# Minibinder design against a Clostridia HEPN domain-containing protein

Target sequence: MKISLAEKDVYARWISSAEDMLKMAENDRKEGFYVWSYYKSRRAAEYALKGLLRGMGILGFNEPYLLQLITRVGQEGIEFSEEVKECAKNLDKNYIIPEDGKHFESKDDQFIDAETAEQAVSWAGEIVGFIKEACC

Starting binder: MRSDYTELLYEQVVDNFKLFALQMKRKGYDVDVLADVIDDIKSAAETMDRESFKKYLVKQFEKVVYAFKGSDKRILDHFAKDFERIIQ

This is the structural model for those sequences.
Amino acid sequence: MKISLAEKDVYARWISSAEDMLKMAENDRKEGFYVWSYYKSRRAAEYALKGLLRGMGILGFNEPYLLQLITRVGQEGIEFSEEVKECAKNLDKNYIIPEDGKHFESKDDQFIDAETAEQAVSWAGEIVGFIKEACC
Amino acid sequence: MRSDYTELLYEQVVDNFKLFALQMKRKGYDVDVLADVIDDIKSAAETMDRESFKKYLVKQFEKVVYAFKGSDKRILDHFAKDFERIIQ
């Protein structure tokens, strides 16, 4: 079923930025910038979900994780597949959120290898693709 | 208060600065200036119109680049490349 958006121009700006961010993530992966690739992939999915919410006229959400954003969209009657929810869960797994800019984490467990970066690009692509298909 | 356009630009720039700070911190550099700049950007985003905000962001970017002059060229160049793409 296709989603009808009250604020189509808002959605379009955010989804375009999500797509661009995903392209940057893929380029980063190819150039060996795996940490950047992972975080940009995660952010691309986030922008797509925020764009969907904003496109529906919903503001004031402050959920920090993709799965929470998906749940928020679900409250509006739009269900994501279990496959897409799993992609979001996987992308959230290693994500650090420096909310105030004063607590930057530098942890050894933030090692992102080529395989993880490739998976992240793929997972984000599935989320962005699902949203685009649902709104097209 | 903030337009959707300003909000998206804010999110993209802050994300870029946070990623840069993370990478520089992992290299052992002091990133306190980035925490300060991110706070200043958040405040500016609440009060400035879109065109003033873009000019402000360029000045903040230049401040960060200057602060890390001579540090890690590969990371700094990547940060700059991403910023230029975002601010267009």
């Amino acid at each position: 079923m296709k989603i009808s958006l009250a604020e189509k121009d808002v959605y379009a700006r955010w989804i375009s930025s999500a797509e661009d961010m995903l392209k940057m993530a893929e380029n980063d992966r190819k150039e060996g910038f795996y940490v950047w690739s992972y975080y940009k992939s995660r952010r691309a999915a986030e922008y797509a979900l925020k764009g969907l919410l904003r496109g529906m006229g919903i503001l004031g959400f402050n959920e920090p994780y993709l799965l929470q954003l998906i749940t928020r969209v679900g409250q509006e009657g739009i269900e994501f597949s279990e496959e897409v929810k799993e992609c979001a869960k996987n992308l959230d797994k290693n994500y650090i959120i420096p909310e105030d800019g004063k607590h930057f984490e530098s942890k050894d467990d933030q090692f992102i290898d080529a395989e993880t970066a490739e998976q992240a690009v793929s997972w984000a692509g599935e989320i962005v693709g699902f949203i685009k298909e649902a709104c097209c | 208060m903030r337009s959707d356009y300003t909000e998206l630009l804010y999110e993209q720039v802050v994300d870029n600065f946070k990623l840069f700070a993370l990478q520089m911190k992992r290299k052992g550099y002091d990133v306190d200036v980035l925490a300060d700049v991110i706070d200043d950007i958040k405040s500016a985003a609440e009060t400035m119109d879109r065109e003033s905000f873009k000019k402000y962001l360029v000045k903040q970017f230049e401040k960060v680049v200057y602060a890390f002059k001579g540090s890690d060229k590969r990371i700094l160049d990547h940060f700059a490349k991403d910023f230029e793409r975002i601010i267009q």

All structures and binding effects described here are computed, not measured.

## The start of helix 1 and the outer contacts

The first step is E7I/A35S. Binder Glu7 forms a salt bridge with the target's Arg54, and Ala35 rests on its Gly101 and Lys102. The variant is predicted to bind no differently from the starting design, which remains the running best. Ile7 packs on target Trp14 and Arg54, and Ser35 hydrogen-bonds to the Gly101 backbone, perhaps offsetting the lost bridge.

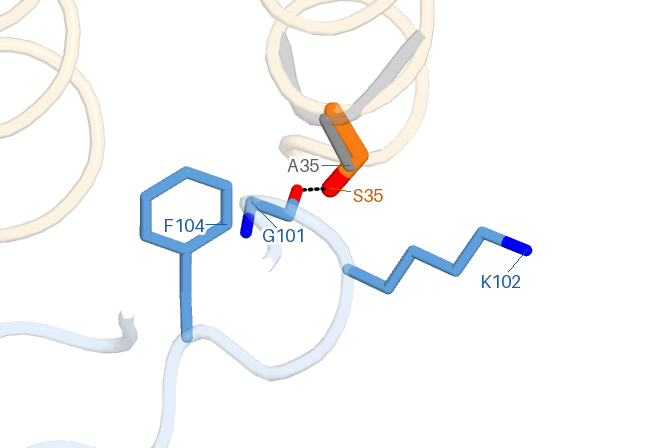
A35S beside target Gly101, Lys102 and Phe104, with the old side chain gray, the new one orange and target residues blue. These views use one predicted model apiece and draw its polar contacts as dashes; a bond that most other predictions lack is treated as absent in the text.

In Y5W/L8W, binder Tyr5 only grazes target Arg13, while Leu8 lies against Arg13, Trp14 and Ser17. Compared with the running best, predicted affinity is unchanged. Trp5 finds no lasting contact, and Trp8 hydrogen-bonds to target Ser17 and packs on Tyr47, apparently an even trade.

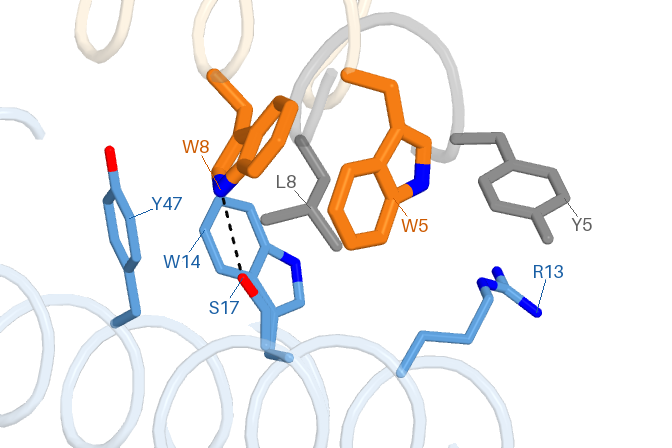
L8W and Y5W with target Arg13, Trp14, Ser17 and Tyr47.

L8I/R74N replaces the same leucine and, in binder helix 4, Arg74, which touches target Phe33 and the Glu31 backbone. Modelled binding is preserved. Ile8 still covers target Arg13 and Trp14, while Asn74 loses contact, suggesting that the arginine contributes little.

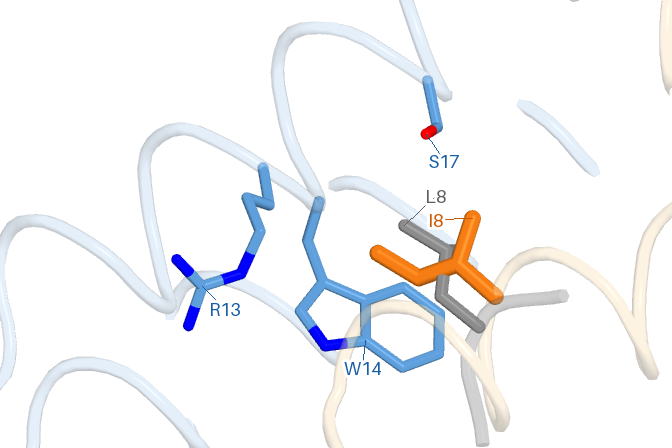
L8I with target Arg13, Trp14 and Ser17.

## The middle of helix 1

The next change is E11R/D15N/A21L/R26A. Binder Glu11 pairs with target Lys50, and Asp15 bonds to Arg43 and Tyr47. Binder Ala21 touches target Phe104, and Arg26 the Gln110 backbone. The predicted outcome is a steep decline. Arg11 puts positive charge beside target Arg43 and Lys50, and Asn15 hydrogen-bonds to Tyr39 and Arg43 but cannot form a salt bridge. Leu21 keeps its contact and Ala26 has none. Repulsion is a plausible cause, though no substitution is isolated.

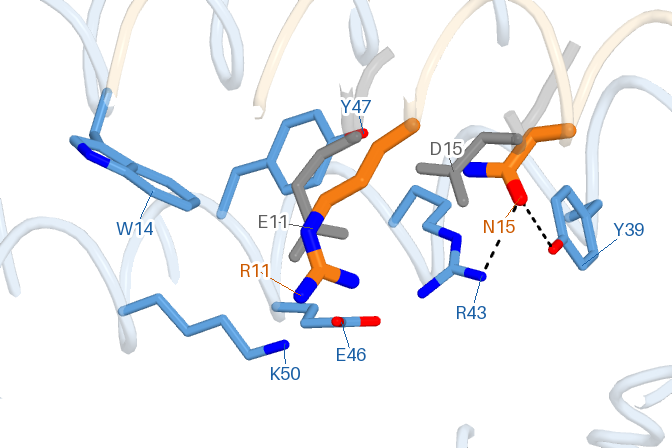
E11R and D15N with target Arg43, Glu46, Tyr47 and Lys50.

Y5F/D15V alters the binder's peripheral Tyr5 and removes Asp15 from target Arg43 and Tyr47. Computed engagement of the target wanes sharply. Phe5 makes no stable contact, and Val15 merely packs on Arg43. Valine probably offers too little surface to replace the polar bonds, and it also suits helices poorly.

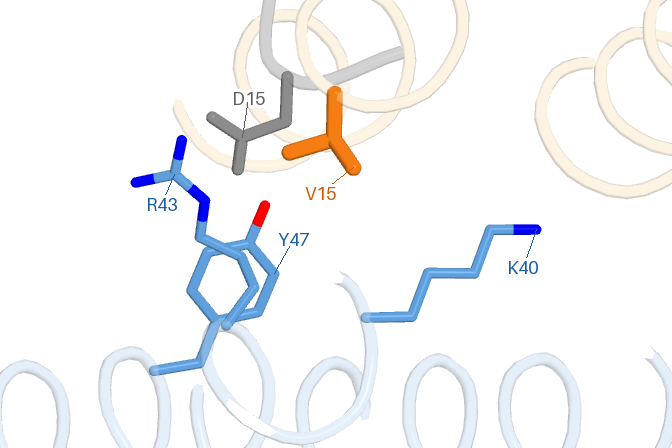
D15V with target Lys40, Arg43 and Tyr47.

D15F/R74K again removes those Asp15 bonds, along with binder Arg74's hydrogen bond to target Glu31. Predicted binding moves neither up nor down. Phe15 spreads across target Met21, Tyr39, Lys40 and Arg43, while Lys74 stays on Phe33. A ring lying on these long side chains seems able to stand in for the salt bridge.

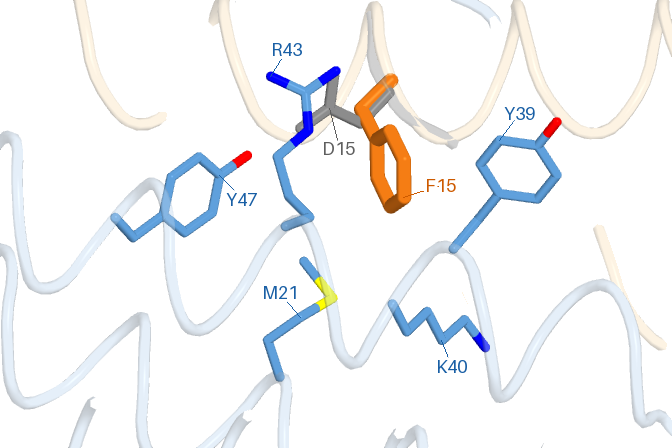
D15F with target Met21, Tyr39, Lys40, Arg43 and Tyr47.

In Q12K/L22R, binder Gln12 starts against target Tyr47 and Leu22 against Tyr39. This variant is predicted to be a stronger binder and becomes the running best. Lys12 keeps the Tyr47 contact and adds a hydrogen bond to target Ser17. Arg22 hydrogen-bonds to target Tyr39 and the Ile96 backbone, and binder Lys18 gains a salt bridge with target Asp100. Longer side chains may reach more polar partners, but the credit belongs to the pair.

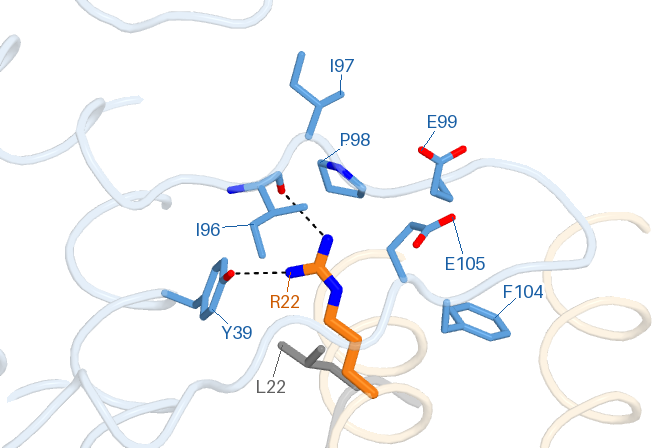
L22R with target Tyr39, Ile96, Pro98 and Phe104.

## Helix 4 and the target's loop

D39L/K42R/I75N/D82Q spans binder helices 2 and 4. Asp39 has no regular partner, Lys42 skims target Asp100, Ile75 packs on Trp36, and Asp82 touches Met24 and pairs with Lys40. Against the running best, the model shows a loss of affinity. Leu39 and Arg42 add nothing, Asn75 hardly reaches target Trp36, and Gln82 touches that ring but holds Lys40 by a neutral hydrogen bond. Lost hydrophobic packing and lost charge pairing could both contribute.

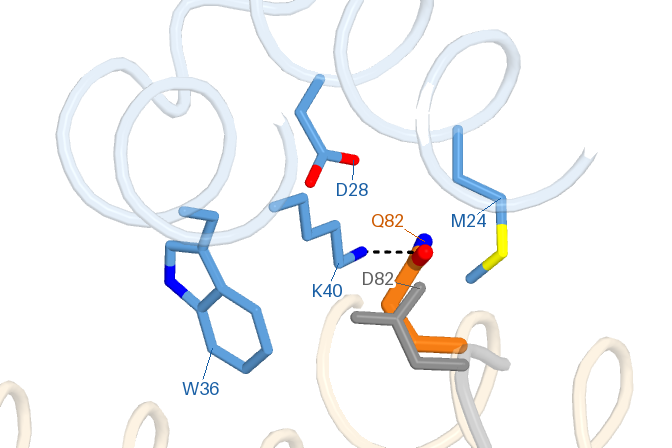
D82Q with target Met24, Asp28, Trp36 and Lys40.

K18Q/R22K changes binder Lys18, which contacts target Pro98, Asp100 and Phe104, and Arg22, which bonds to Tyr39 and Ile96. Binding is expected to hold steady. Gln18 retains only Pro98, while Lys22 packs on target Tyr39 and pairs with Asp108. This loop appears to offer a long basic residue alternative partners.

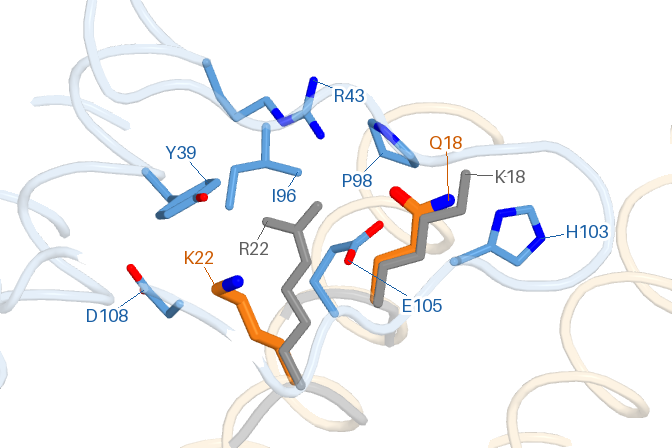
R22K and K18Q with target Tyr39, Ile96, Pro98 and Asp108.

The following change is K42Y/R85H. Binder Lys42 is marginal at target Asp100, and Arg85 pairs with Asp20 and packs on Met24. The computed outcome is no change. Tyr42 sits out of contact, while His85 hydrogen-bonds to Asp20 and keeps Met24, which may be enough at this edge.

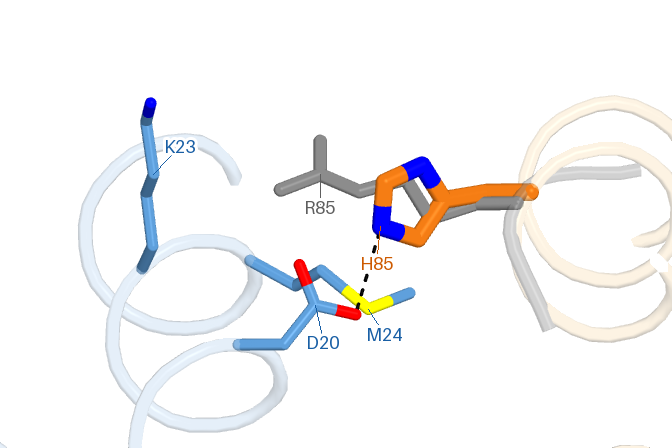
R85H with target Asp20, Lys23 and Met24.

D15E/R74Y/D82Y/R85Y replaces binder Arg74, on target Phe33, and three salt-bridging residues: Asp15 (to target Arg43), Asp82 (to Lys40) and Arg85 (to Asp20). Predicted engagement falls a long way. Glu15 keeps its bridge but not the hydrogen bond to target Tyr47. Tyr74 contacts target Glu31 and Phe33, Tyr82 Trp36 and Lys40, and Tyr85 Met24. Helix 4 loses two bridges, and the longer acid may fit poorly, but these effects cannot be separated.

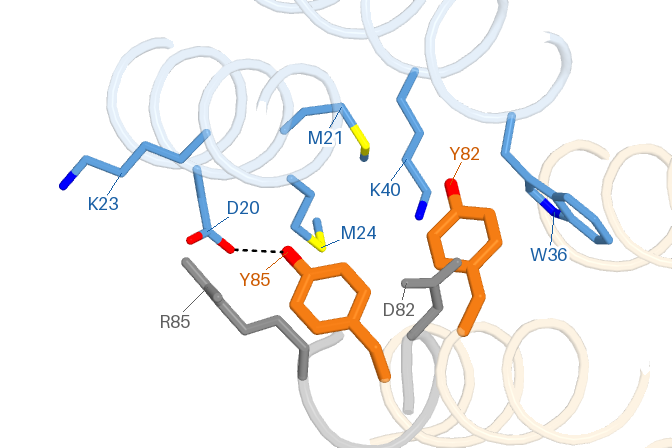
D82Y and R85Y with target Asp20, Met24, Trp36 and Lys40.

D4E/D15S/R74Y/D82Q revisits three of those positions and adds binder Asp4, which pairs with target Arg13 and Arg54 and touches Val10 and Trp14. The predicted direction for binding is steeply downward. Glu4 loses Arg13, Ser15 scarcely meets Arg43, Tyr74 again contacts Glu31 and Phe33, and Gln82 hydrogen-bonds to Lys40. Several basic target residues lose an acidic partner with little packing in return, a likely explanation.

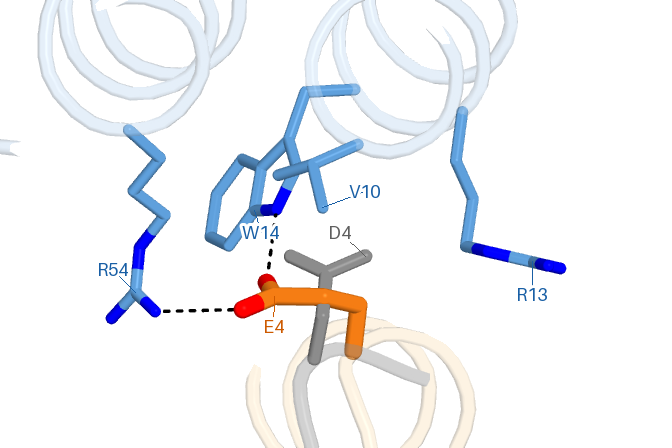
D4E with target Val10, Arg13, Trp14 and Arg54.

In A35V/R74K/D82W/R85L, binder Ala35 lies on target Lys102 and Phe104, Arg74 on Phe33, and Asp82 and Arg85 pair with Lys40 and Asp20. The variant is predicted to bind about as well as the running best. Val35 adds target Gly101, Lys74 keeps Phe33, and Leu85 keeps Met24. Trp82 covers target Met21, Met24, Trp36, Tyr39 and Lys40, so broad packing may repay the lost bridges.

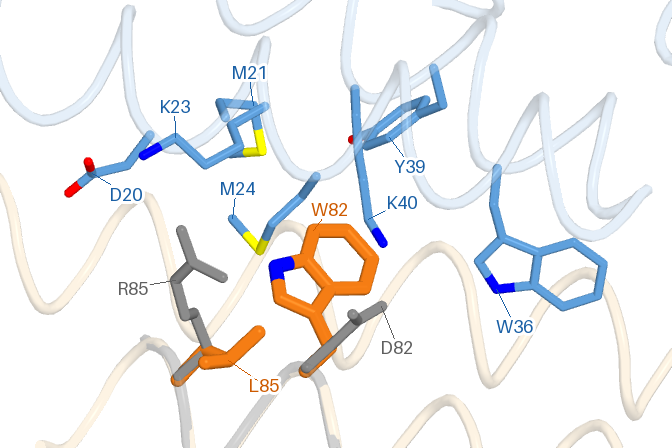
D82W and R85L with target Met21, Met24, Trp36, Tyr39 and Lys40.

## The target's central helices and their flanks

R2L/Y5E/D15F/R85K replaces binder Arg2, which has no steady partner, Tyr5 on target Arg13, Asp15 at Arg43 and Tyr47, and Arg85 at Asp20 and Met24. Computed affinity matches the running best. Leu2 stays clear, Glu5 touches Arg13, and Lys85 retains only Met24. Phe15 occupies the same patch as before, again seeming to compensate for the acid.

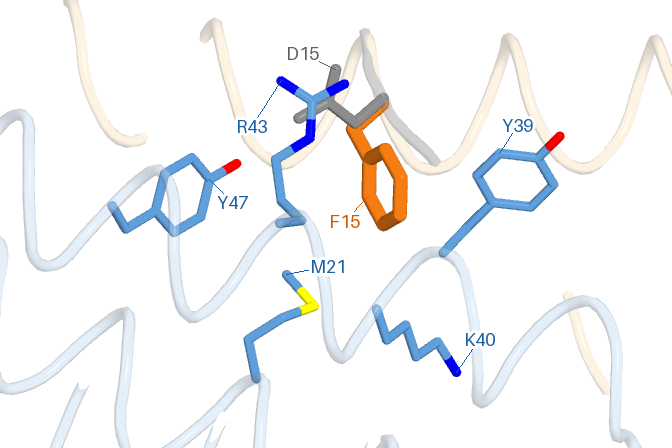
D15F with target Met21, Tyr39, Lys40, Arg43 and Tyr47.

L8N/L34F/I38L/D82Y changes binder Leu8, on target Arg13, Trp14 and Ser17; Leu34 and Ile38, both on Phe104; and Asp82, paired with Lys40. Modelled binding is impaired. Asn8 shifts to target Trp14 and Tyr47, neither Phe34 nor Leu38 holds Phe104, and Tyr82 covers less than tryptophan did. Uncovering Phe104 and losing the Lys40 bridge are both possible causes.

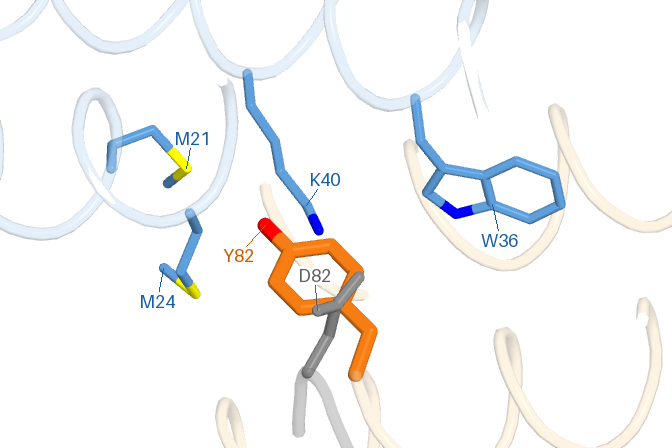
D82Y with target Met21, Met24, Trp36 and Lys40.

Next comes E11D/D15F/N16L/K25A. Binder Glu11 touches target Trp14 and pairs with Lys50, but lies near acidic Glu46. Asp15 holds target Arg43 and Tyr47, Asn16 has no steady partner, and Lys25 contacts Phe104. The predicted outcome is an improvement, and this becomes the running best. Phe15 fills its familiar patch, while Asp11, clear of Glu46, takes over the bonds to Arg43 and Tyr47. Leu16 and Ala25 hardly touch the target. Since D15F gave no gain in two other combinations, cooperation with Asp11 is plausible, though unproven.

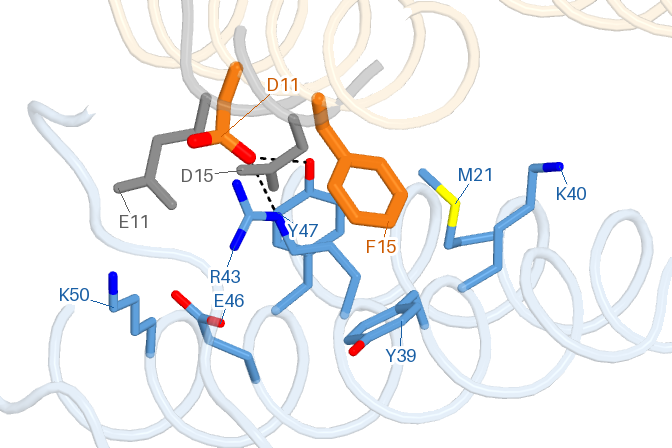
D15F and E11D with target Met21, Tyr39, Lys40, Arg43, Glu46 and Tyr47.

E7M/A25F replaces binder Glu7, at target Trp14 and Arg54, and Ala25, just within reach of Phe104. Predicted engagement persists unchanged. Met7 keeps Trp14 without the salt bridge, and Phe25 packs on target Glu105. As with E7I, the charge at position 7 looks dispensable.

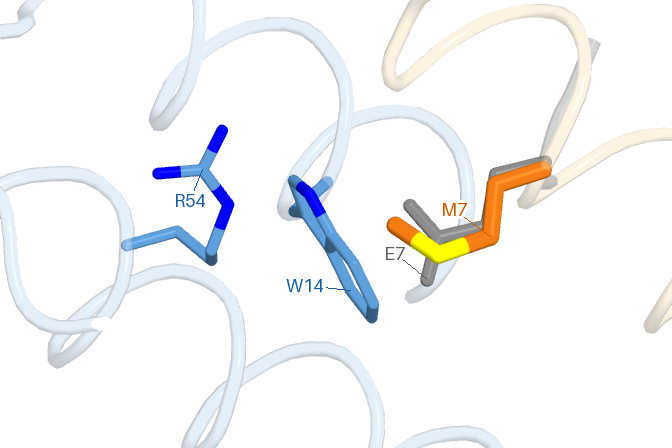
E7M with target Trp14 and Arg54.

L8G/F15Y/L19M/H78W changes four well-connected binder residues. Leu8 lies on the target's Trp14 patch, Phe15 on the Met21 patch, and Leu19 on Trp36, Tyr39 and Lys40. His78 hydrogen-bonds to target Asp28 and Glu31 and packs on Phe33 and Trp36. Predicted binding goes sharply downward. The model finds no reliable placement for this binder, so contacts cannot explain the result. Glycine may destabilize helix 1, or the larger residues may crowd the interface.

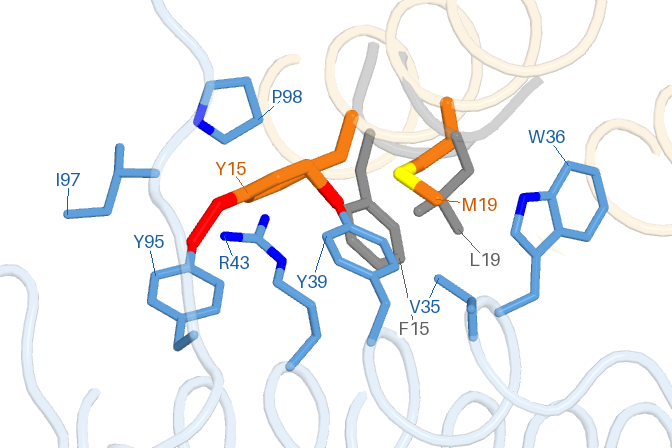
F15Y and L19M with target Trp36, Tyr39 and Arg43.

## The resulting interface

The best design carries E11D/Q12K/D15F/N16L/L22R/K25A. It is predicted to bind far better than the starting design, with a confidently modelled interface.

Final binder: MRSDYTELLYDKVVFLFKLFARQMARKGYDVDVLADVIDDIKSAAETMDRESFKKYLVKQFEKVVYAFKGSDKRILDHFAKDFERIIQ

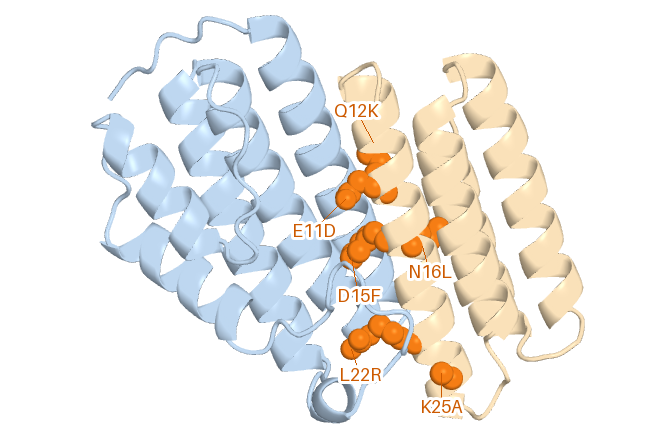
The final complex, with the target pale blue, the binder pale orange and side chains that differ from the start as orange spheres.

## What the target wants

The predictions favor a binder whose helix 1 combines an acid at position 11, facing target Arg43 and Tyr47, with phenylalanine at 15, covering Met21, Tyr39, Lys40 and Arg43. They also favor long basic residues at 12 and 22, reaching target Ser17 and the Tyr39 and loop region respectively. Binder Asp4 pairs with target Arg13 and Arg54, and position 8 accepts leucine, isoleucine or tryptophan.

Hydrophobic binder residues cover two target rings: Leu19, Phe20 and Ile75 on Trp36, and Ala21, Val31, Ala35 and Ile38 on Phe104. In helix 4, binder His78 bonds to target Asp28 and Glu31, and position 82 does best with aspartate for Lys40 or a broadly packing tryptophan. Binder positions 5, 7, 74 and 85 accept several residues without predicted loss.

The choices to avoid all come from combined substitutions, so each is a suspect only: arginine at 11; asparagine, valine, serine or glutamate at 15; tyrosine at 74; glutamine or tyrosine at 82; glycine or asparagine at 8; and changes that strip packing from target Trp36 or Phe104.